How can a protein grip a surface crowded with negative charge? The site considered here, on a DUF2218 domain-containing protein from Myxococcota, is mostly helical and mixes aspartates and glutamates with nonpolar side chains. A binder must cover the oily groups without leaving buried carboxylates short of partners. Ours is a nanobody whose binding loops are CDR1, CDR2 and CDR3, and both chains are numbered sequentially, not by an antibody scheme. All structures and binding effects here are computed, and none has been measured.

Target sequence: MQQAIIRYAGSYRYDHRAALDRALAVAREQIDLEDDLATLGGGWMRCFVMRGTTVTIELAIPAVAELRFAAAEVFETLSRTAIDGLVEGKIGEQYVDYYPAGADD

Starting nanobody: QVQLVESGGGLVQAGGSLRLSCAASGAISIVRYWTWFRQAPGKEREFVAAVSARTPFTTYLPSVKGRFTISRDNAKNTVYLQMSSLKPEDTAVYYCGGLRLGSGNYGDESSYWGQGTQVTVSS

In silico complex, binder last:
């Protein structure tokens, strides 16, 4: 049985570099994805690329509950303090997840 | 080994409220997400809610968001599902579950399950 893959792509921009650094630090504490990302040829530092006050995300994971919950936890953390941006998740061409900047819970 | 025991189910009128509890014991430190699933007669098991064992993160089935609240009490090793504004369509057996990260579970599966507790919502 072949595993469906969910692909997340997008970026978040922050007011200052310190705000970006803080958001990523919180998200890194939440990530246990590192072991599972090795299966897809990824890794924390490859999937989250910083340039100035912007983090760009490109992450592919199996569409399984434990990994989707972990991804949701990370993106909700990053989006909460971002001033601009969006991360979207797709299975094939179908959008299934949406994490815009500044979302309130 | 993780043992899960649900309680708090029952019969309630539409618009009413009910609080489910799930007592966890054993090697619970390996659980990363506590879950609730439900199964109505003749239907497939359906995800309801999850809470991180370590952070305040929660997520919900869209049709229950705003009506149900999942929470945990780490001192008591207990997970709760507070249900309000109940509808007849919420009638189901509710299962507490535990999900270990990296277990390879697919979709709507948990690594550990309780026996279930019946919730019946009358119109």
């Amino acid at each position: 049985m072949q595993q469906a893959i969910i692909r997340y792509a997008g970026s978040y921009r922050y007011d200052h570099r310190a705000a970006l650094d803080r958001a990523l630090a919180v998200a890194r504490e939440q990530i246990d994805l590192e072991d599972d990302l090795a299966t897809l040829g990824g890794g924390w530092m490859r999937c989250f690329v910083m340039r100035g006050t912007t983090v760009t995300i490109e992450l592919a994971i199996p569409a399984v509950a434990e990994l989707r919950f972990a991804a949701a936890e990370v993106f909700e953390t990053l989006s909460r303090t971002a001033i601009d941006g969006l991360v979207e998740g797709k299975i094939g061409e179908q959008y299934v997840d949406y994490y815009p900047a500044g979302a309130d819970d | 080994q993780v043992q899960l025991v649900e309680s708090g189910g029952g019969l309630v009128q539409a618009g009413g409220s009910l609080r489910l509890s799930c007592a966890a014991s054993g090697a619970i430190s390996i659980v990363r997400y506590w879950t609730w699933f439900r199964q109505a007669p003749g239907k497939e098991r359906e995800f309801v809610a999850a809470v991180s064992a370590r952070t305040p993160f929660t997520t919900y089935l869209p049709s229950v968001k705003g009506r149900f609240t999942i929470s945990r009490d780490n001192a008591k090793n207990t997970v709760y599902l507070q249900m309000s504004s109940l509808k007849p369509e919420d009638t189901a057996v509710y299962y507490c579950g535990g999900l270990r990260l990296g277990s390879g579970n697919y979709g709507d599966e948990s690594s550990y399950w309780g026996q279930g507790t019946q919730v019946t919502v009358s119109s």

Problem 1. How does S52G, in the binder's CDR2, compare with the starting design?

Solution. It is a poorer predicted binder. Ser52 only grazes the target's Glu73, yet the variant cannot be placed reliably on the target. So faint a contact does not explain the loss, though glycine may loosen the loop.

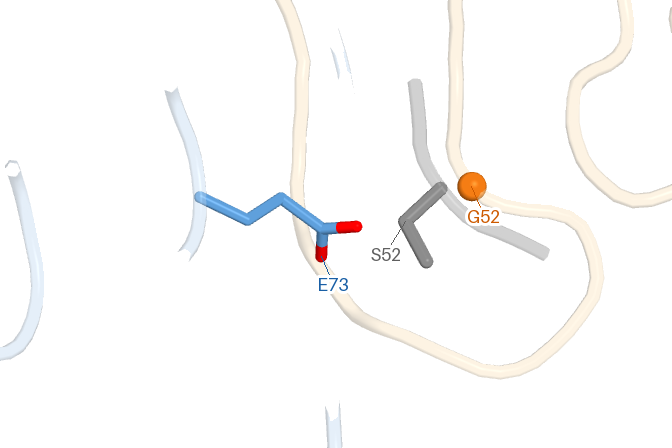
S52G beside the target's Glu73, with the old side chain in gray, the new one in orange and target residues in blue. These views use one predicted model apiece and draw its polar contacts as dashes; the text goes by what most predictions agree on, which may be fewer bonds.

Problem 2. The next round tries L99N/Y106R, both in CDR3. What happens?

Solution. The pair is predicted to be harmful. Leu99 rests against the target's Ala65, Glu66 and Phe69, and Tyr106 against its Gln3 and Val64. The variant's position is uncertain. Both mutations put more polar groups beside nonpolar ones, so either could be responsible.

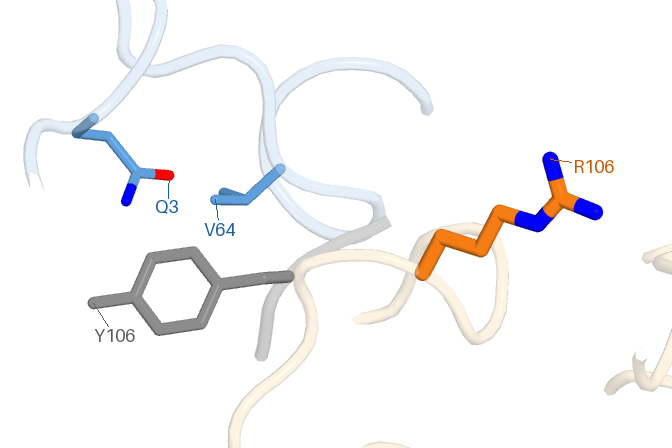
Y106R, overlaid on the earlier design's pose, with the target's Gln3 and Val64.

Problem 3. What does G104Y, also in CDR3, do to the starting design?

Solution. It gives a far better predicted binder and becomes the best design so far. Gly104 offers just a backbone hydrogen bond to the target's Glu66. Tyr104 keeps it, bonds with the target's Gln3 and the backbone of Glu34, and lies against Ala38, Val64 and Leu67. The binder's Arg32 and Gly102 also engage Glu66, while its Tyr106 lets go of Gln3 and Val64. The ring probably covers nonpolar surface that glycine leaves bare.

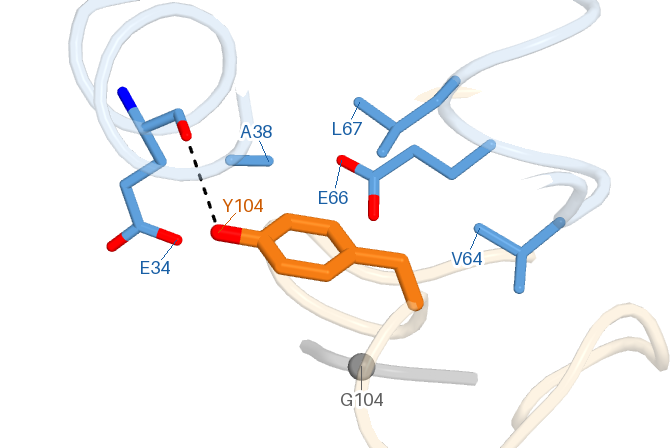
G104Y with the target's Glu34, Ala38, Val64, Glu66 and Leu67.

Problem 4. With Tyr104 in place, how does L99A in CDR3 fare?

Solution. It is predicted to be very harmful. Leu99 touches the target's Ala65 and Phe69, and with alanine no dependable pose emerges. A methyl group is probably too short to fill that space.

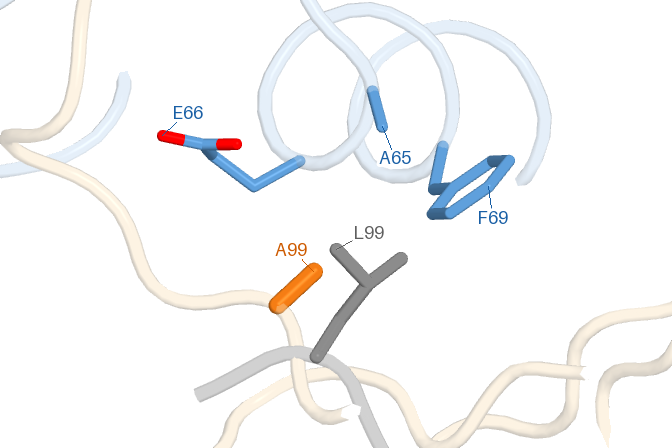
L99A with the target's Ala65, Glu66 and Phe69.

Problem 5. Y33F/F57L/L99W alters each binding loop. What is the effect?

Solution. The result is a much poorer predicted binder. Tyr33 hydrogen-bonds to the target's Glu73 and the backbone of Ala70, using a hydroxyl that phenylalanine lacks. Phe57 covers the target's Ala72 and Glu73, and tryptophan might crowd Leu99's place beside Phe69. The complex is too uncertain to separate these possibilities.

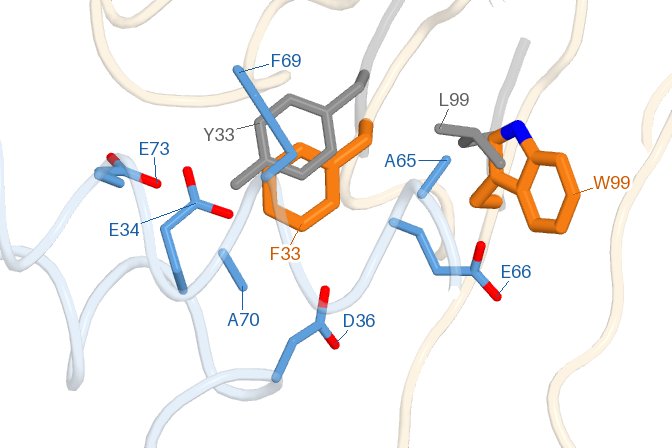
Y33F and L99W among target residues including Glu66, Phe69, Ala70 and Glu73.

Problem 6. What about F57L alone, in CDR2?

Solution. This mutation is predicted to be strongly harmful by itself. Phe57 lies across the target's Ala72 and Glu73, whereas the leucine variant has no well-defined placement. Being hydrophobic seems insufficient here, and the ring's broad, flat face may be what suits the helix.

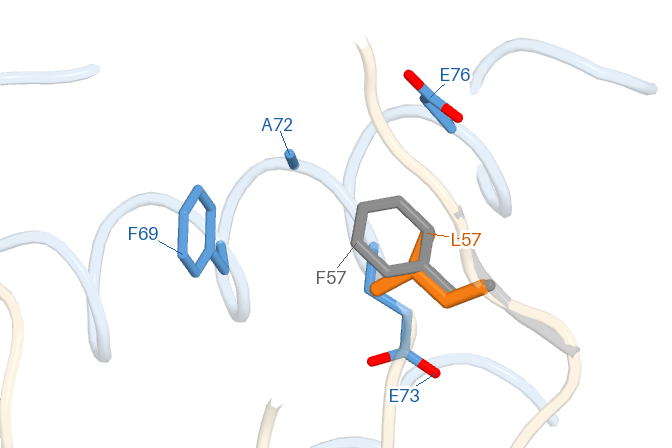
F57L, superimposed on the earlier pose, with the target's Phe69, Ala72, Glu73 and Glu76.

Problem 7. Y33R puts a positive charge into CDR1. How does it compare with the best design so far?

Solution. It is a far poorer predicted binder, with no reliable pose. Tyr33 leans on the target's Glu66 and Phe69 while hydrogen-bonding to Ala70 and Glu73. Arginine could in principle pair with a glutamate, but its flexible chain probably cannot reproduce this rigid combination of packing and bonding.

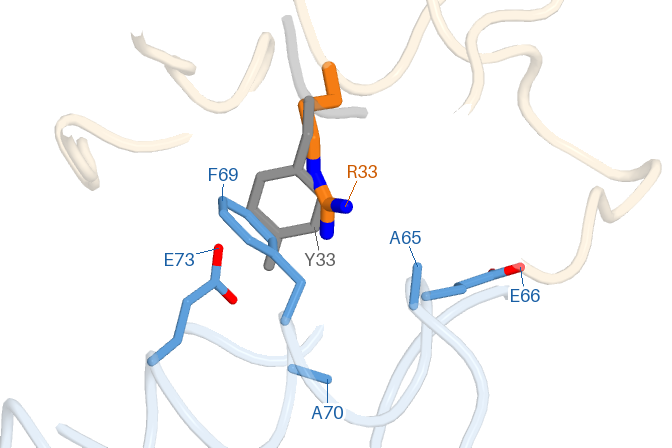
Y33R with the target's Ala65, Glu66, Phe69, Ala70 and Glu73.

Problem 8. What follows from R100P/Y104G/E109D, all in CDR3?

Solution. The combination is predicted to be very harmful. Gly104 merely brushes the target's Glu66, giving up tyrosine's hydrogen bonds and its contact with Ala38, Val64 and Leu67, although the binder's Tyr106 returns to Val64. Binder positions 100 and 109 contribute little contact before or after. Round 3 makes the missing ring the likeliest cause, but proline may also distort the loop.

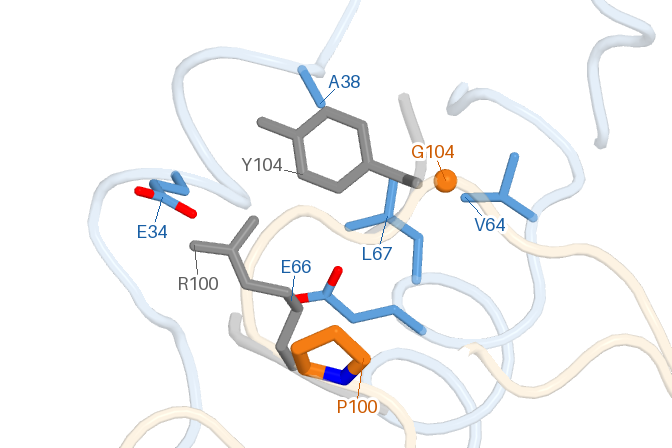
Y104G and R100P with the target's Glu34, Ala38, Val64, Glu66 and Leu67.

Problem 9. How does the CDR3 pair L99I/L101K fare?

Solution. It yields a better predicted binder, now the best design so far. Ile99 stays on the target's Phe69 and exchanges Ala65 for Glu66. Leu101 touches the target's Glu34, whereas Lys101 hovers near Asp32, Asp35 and Glu66. The binder's Arg54 gains contact with the target's Gln30, and its Tyr104 with Thr39 and Leu40. A better fit or general charge attraction could explain the gain, but neither mutation is tested alone.

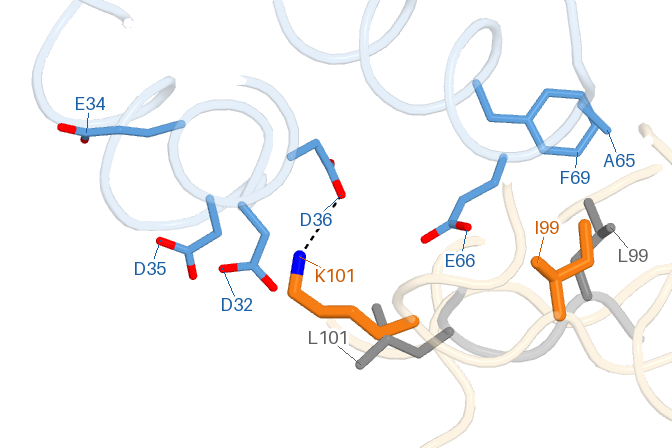
L99I and L101K among target residues including Asp32, Glu34, Asp35, Glu66 and Phe69.

Problem 10. A50Q/Y104F/D108E changes CDR2 and CDR3 in this new design. What results?

Solution. Together they make a much poorer predicted binder, with an unresolved pose. Ala50 sits against the target's Phe69, where glutamine may not fit. Tyr104 contacts the target's Asp36, Thr39, Leu40, Glu66 and Leu67, a partly polar setting that may favor its hydroxyl. Asp108 has no lasting contact. No single mutation can be blamed.

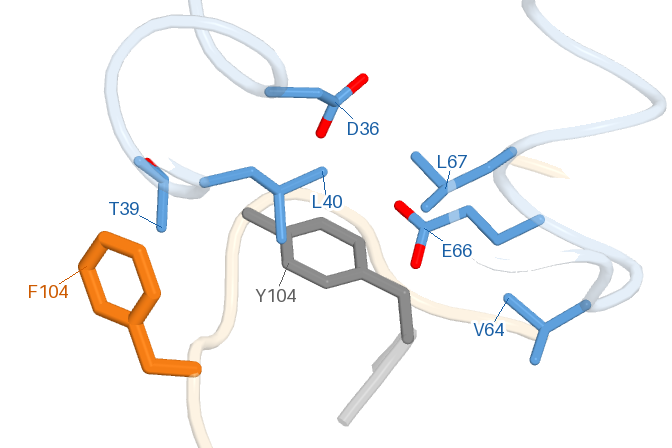
Y104F, laid onto the earlier pose, with target residues including Asp36, Thr39, Leu40 and Leu67.

Problem 11. What does G102K do in CDR3?

Solution. It is predicted to be harmless, with about the same binding, and is not carried forward. Lys102 retains glycine's backbone hydrogen bond to the target's Glu66, adding a salt bridge to Asp35 and a hydrogen bond to Thr39. The cost of restraining lysine and stripping away its water may cancel those gains.

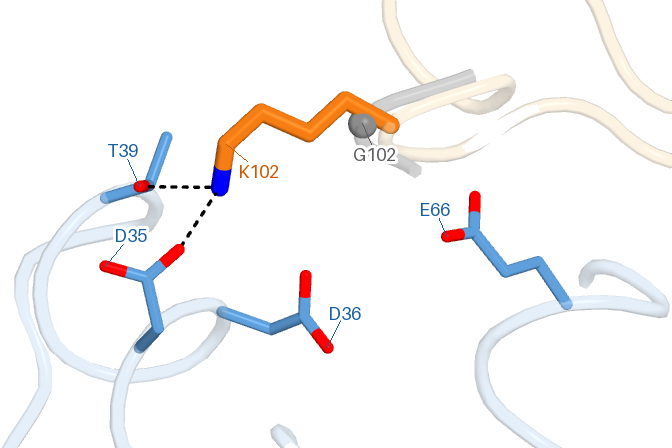
G102K with the target's Asp35, Asp36, Thr39 and Glu66.

Problem 12. How does R54H/T59Y, in CDR2, compare?

Solution. This pair is predicted to be harmless but no improvement, so the best design so far stands. His54 loses arginine's contacts with the target's Gln30 and its salt bridge to Asp32, while Tyr59 touches the target's Phe69 as threonine does. Either that bridge matters little or the larger ring compensates.

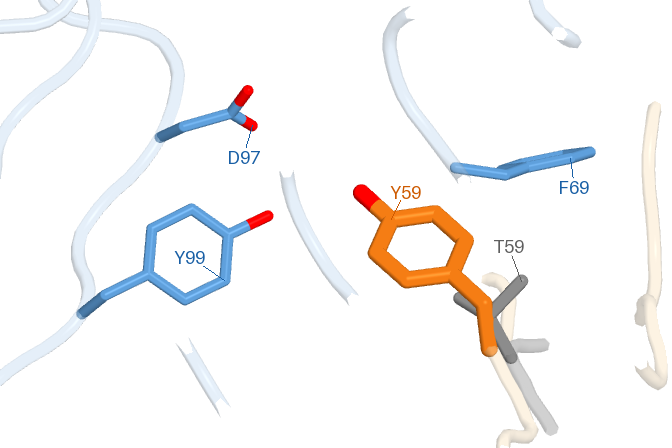
T59Y with the target's Phe69, Asp97 and Tyr99.

Problem 13. T55Y/G107Y adds rings to CDR2 and CDR3. What is the outcome?

Solution. The variant is a far poorer predicted binder and cannot be positioned with confidence. Thr55 hydrogen-bonds to the target's Glu73, and Gly107 skims its Val64. Tyrosine could overshoot the first contact or crowd the second.

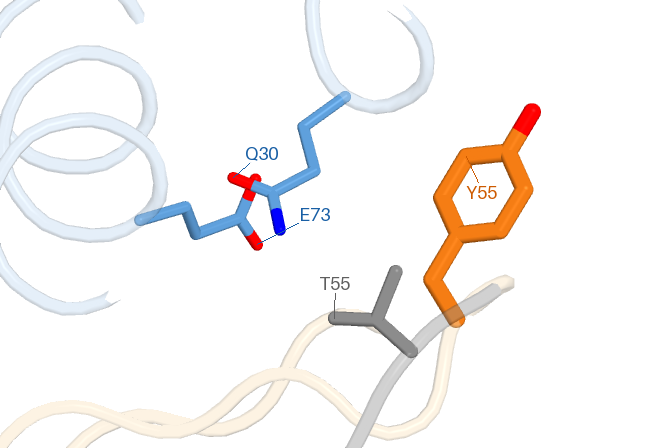
T55Y with the target's Gln30 and Glu73.

Problem 14. What happens with S52K/G102H/Y104S, spanning CDR2 and CDR3?

Solution. These mutations are predicted to be very harmful, and the pose becomes unclear. Ser52 lies near the target's Glu73, and Gly102 bonds to Glu66 through its backbone. Serine at binder position 104 keeps a hydroxyl but lacks the ring that meets the target's Leu40 and Leu67. That is a plausible cause, though the other mutations may contribute.

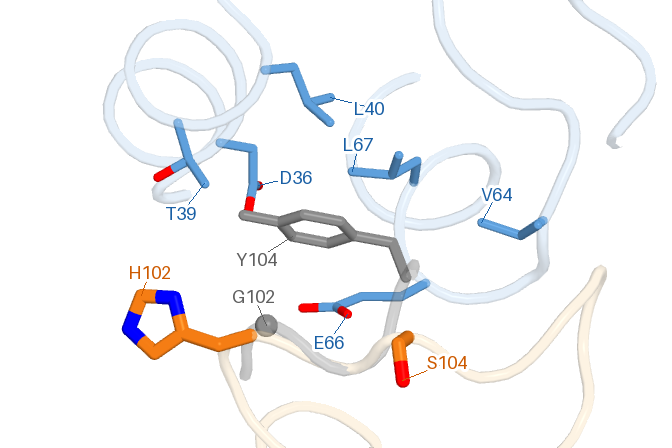
Y104S and G102H, overlaid on the earlier pose, with target residues including Asp36, Leu40, Glu66 and Leu67.

Problem 15. How does K101L/Y104G/N105L, within CDR3, fare?

Solution. It is a much poorer predicted binder. Gly104 only brushes the target's Val64 and Glu66, abandoning Asp36, Thr39, Leu40 and Leu67. Leu101, like lysine, makes little contact, and the binder's Arg54 stops resting on the target's Gln30. Leu105 reaches the target's Pro62, where asparagine only grazes Gln3, but apparently cannot replace the ring.

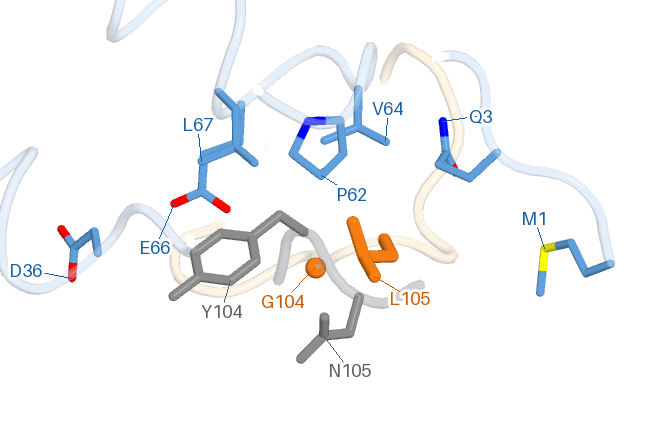
Y104G and N105L among target residues including Gln3, Pro62, Val64, Glu66 and Leu67.

Problem 16. What is the effect of T55I/F57A in CDR2?

Solution. It is predicted to be strongly harmful, leaving no trustworthy pose. Isoleucine cannot make Thr55's hydrogen bond to the target's Glu73, and alanine is unlikely to match Phe57's spread over Phe69, Ala72, Glu73 and Glu76. Round 6 suggests that losing the ring could suffice.

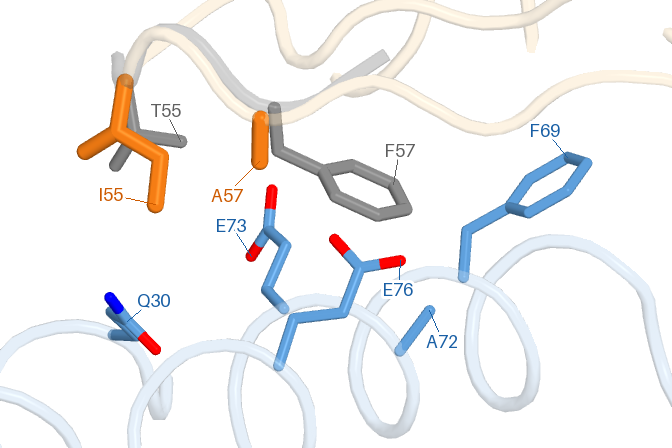
F57A and T55I with the target's Gln30, Phe69, Ala72, Glu73 and Glu76.

Problem 17. How does R32F, in CDR1, compare?

Solution. The mutant is a far poorer predicted binder, and its placement is uncertain. Arg32 forms salt bridges with the target's Asp36 and Glu66 and hydrogen-bonds to the backbone of Ile31. Phenylalanine supplies neither charge nor side-chain donors, probably leaving those acids without a partner.

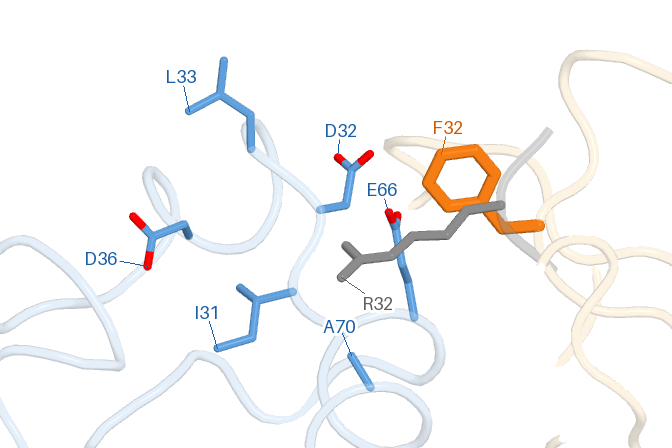
R32F among target residues including Ile31, Asp32, Asp36 and Glu66.

Problem 18. What does G102K/N105L/E109D do in CDR3?

Solution. The combination is predicted to be helpful and becomes the best design so far. Lys102 again adds bonds to the target's Asp35 and Thr39 while keeping its backbone bond to Glu66. Leu105 trades asparagine's faint touch on the target's Gln3 for packing against Thr39. Binder position 109 still has no lasting contact. Since G102K alone changes little, leucine may supply the gain, perhaps together with lysine, but this round cannot isolate it.

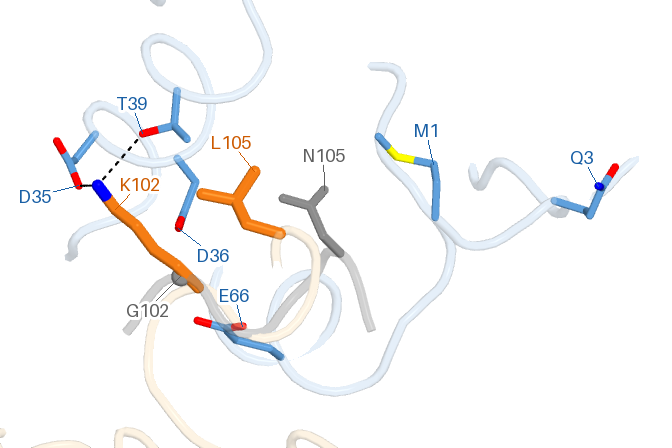
G102K and N105L among target residues including Gln3, Asp35, Thr39 and Glu66.

Problem 19. How does R100N/Y104W, in CDR3, fare against that design?

Solution. It is a poorer predicted binder. Trp104 preserves tyrosine's hydrogen bond to the target's Asp36 and its packing on Asp36, Leu40 and Leu67. It adds Thr39 and swaps packing on Glu66 for a backbone bond. Asn100, like arginine, scarcely reaches Glu66. These contacts do not explain the decline, which might reflect the bulkier ring or the lost positive charge.

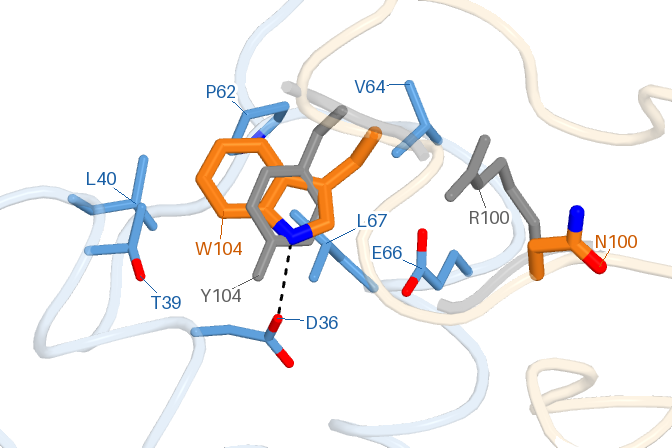
Y104W and R100N among target residues including Asp36, Thr39, Leu40, Glu66 and Leu67.

The overall best design comes from round 18 and carries L99I/L101K/G102K/G104Y/N105L/E109D. It is a far better predicted binder than the start, with a confidently modelled interface.

Final nanobody: QVQLVESGGGLVQAGGSLRLSCAASGAISIVRYWTWFRQAPGKEREFVAAVSARTPFTTYLPSVKGRFTISRDNAKNTVYLQMSSLKPEDTAVYYCGGIRKKSYLYGDDSSYWGQGTQVTVSS

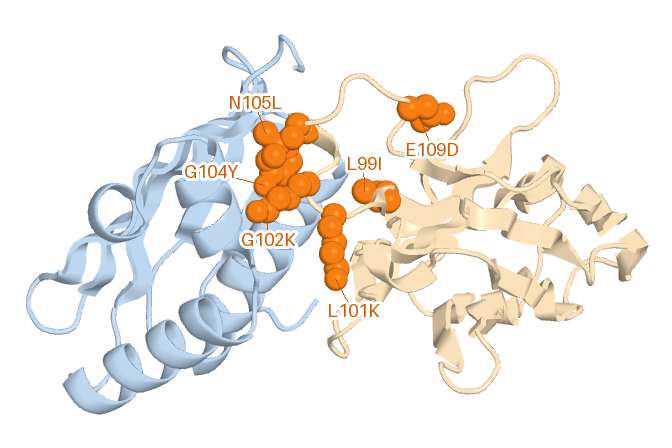
The final complex, with the target in pale blue, the binder in pale orange and side chains that differ from the start as orange spheres.

What does this target want? The predictions favor tyrosine at binder position 104, covering the target's Leu40 and Leu67 and hydrogen-bonding to Asp36. They favor Arg32 between the target's Asp36 and Glu66, Tyr33 bonding to its Ala70 and Glu73, and the ring of Phe57 over its Ala72, Glu73 and Glu76. The target's Phe69 is enclosed by the binder's Tyr33, Phe47, Ala50, Thr59 and a medium-sized aliphatic residue at 99, either isoleucine or leucine.

With weaker evidence, the predictions also favor small hydroxyl-bearing side chains at binder positions 52 and 55, lysines at 101 and 102 near the target's acids, and leucine at 105 against its Thr39. They argue against shrinking binder residues 57, 99 or 104, removing the charge at 32, or exchanging the ring at 33 for arginine. Even on this acidic surface, positive charge appears useful only where it leaves the close packing intact.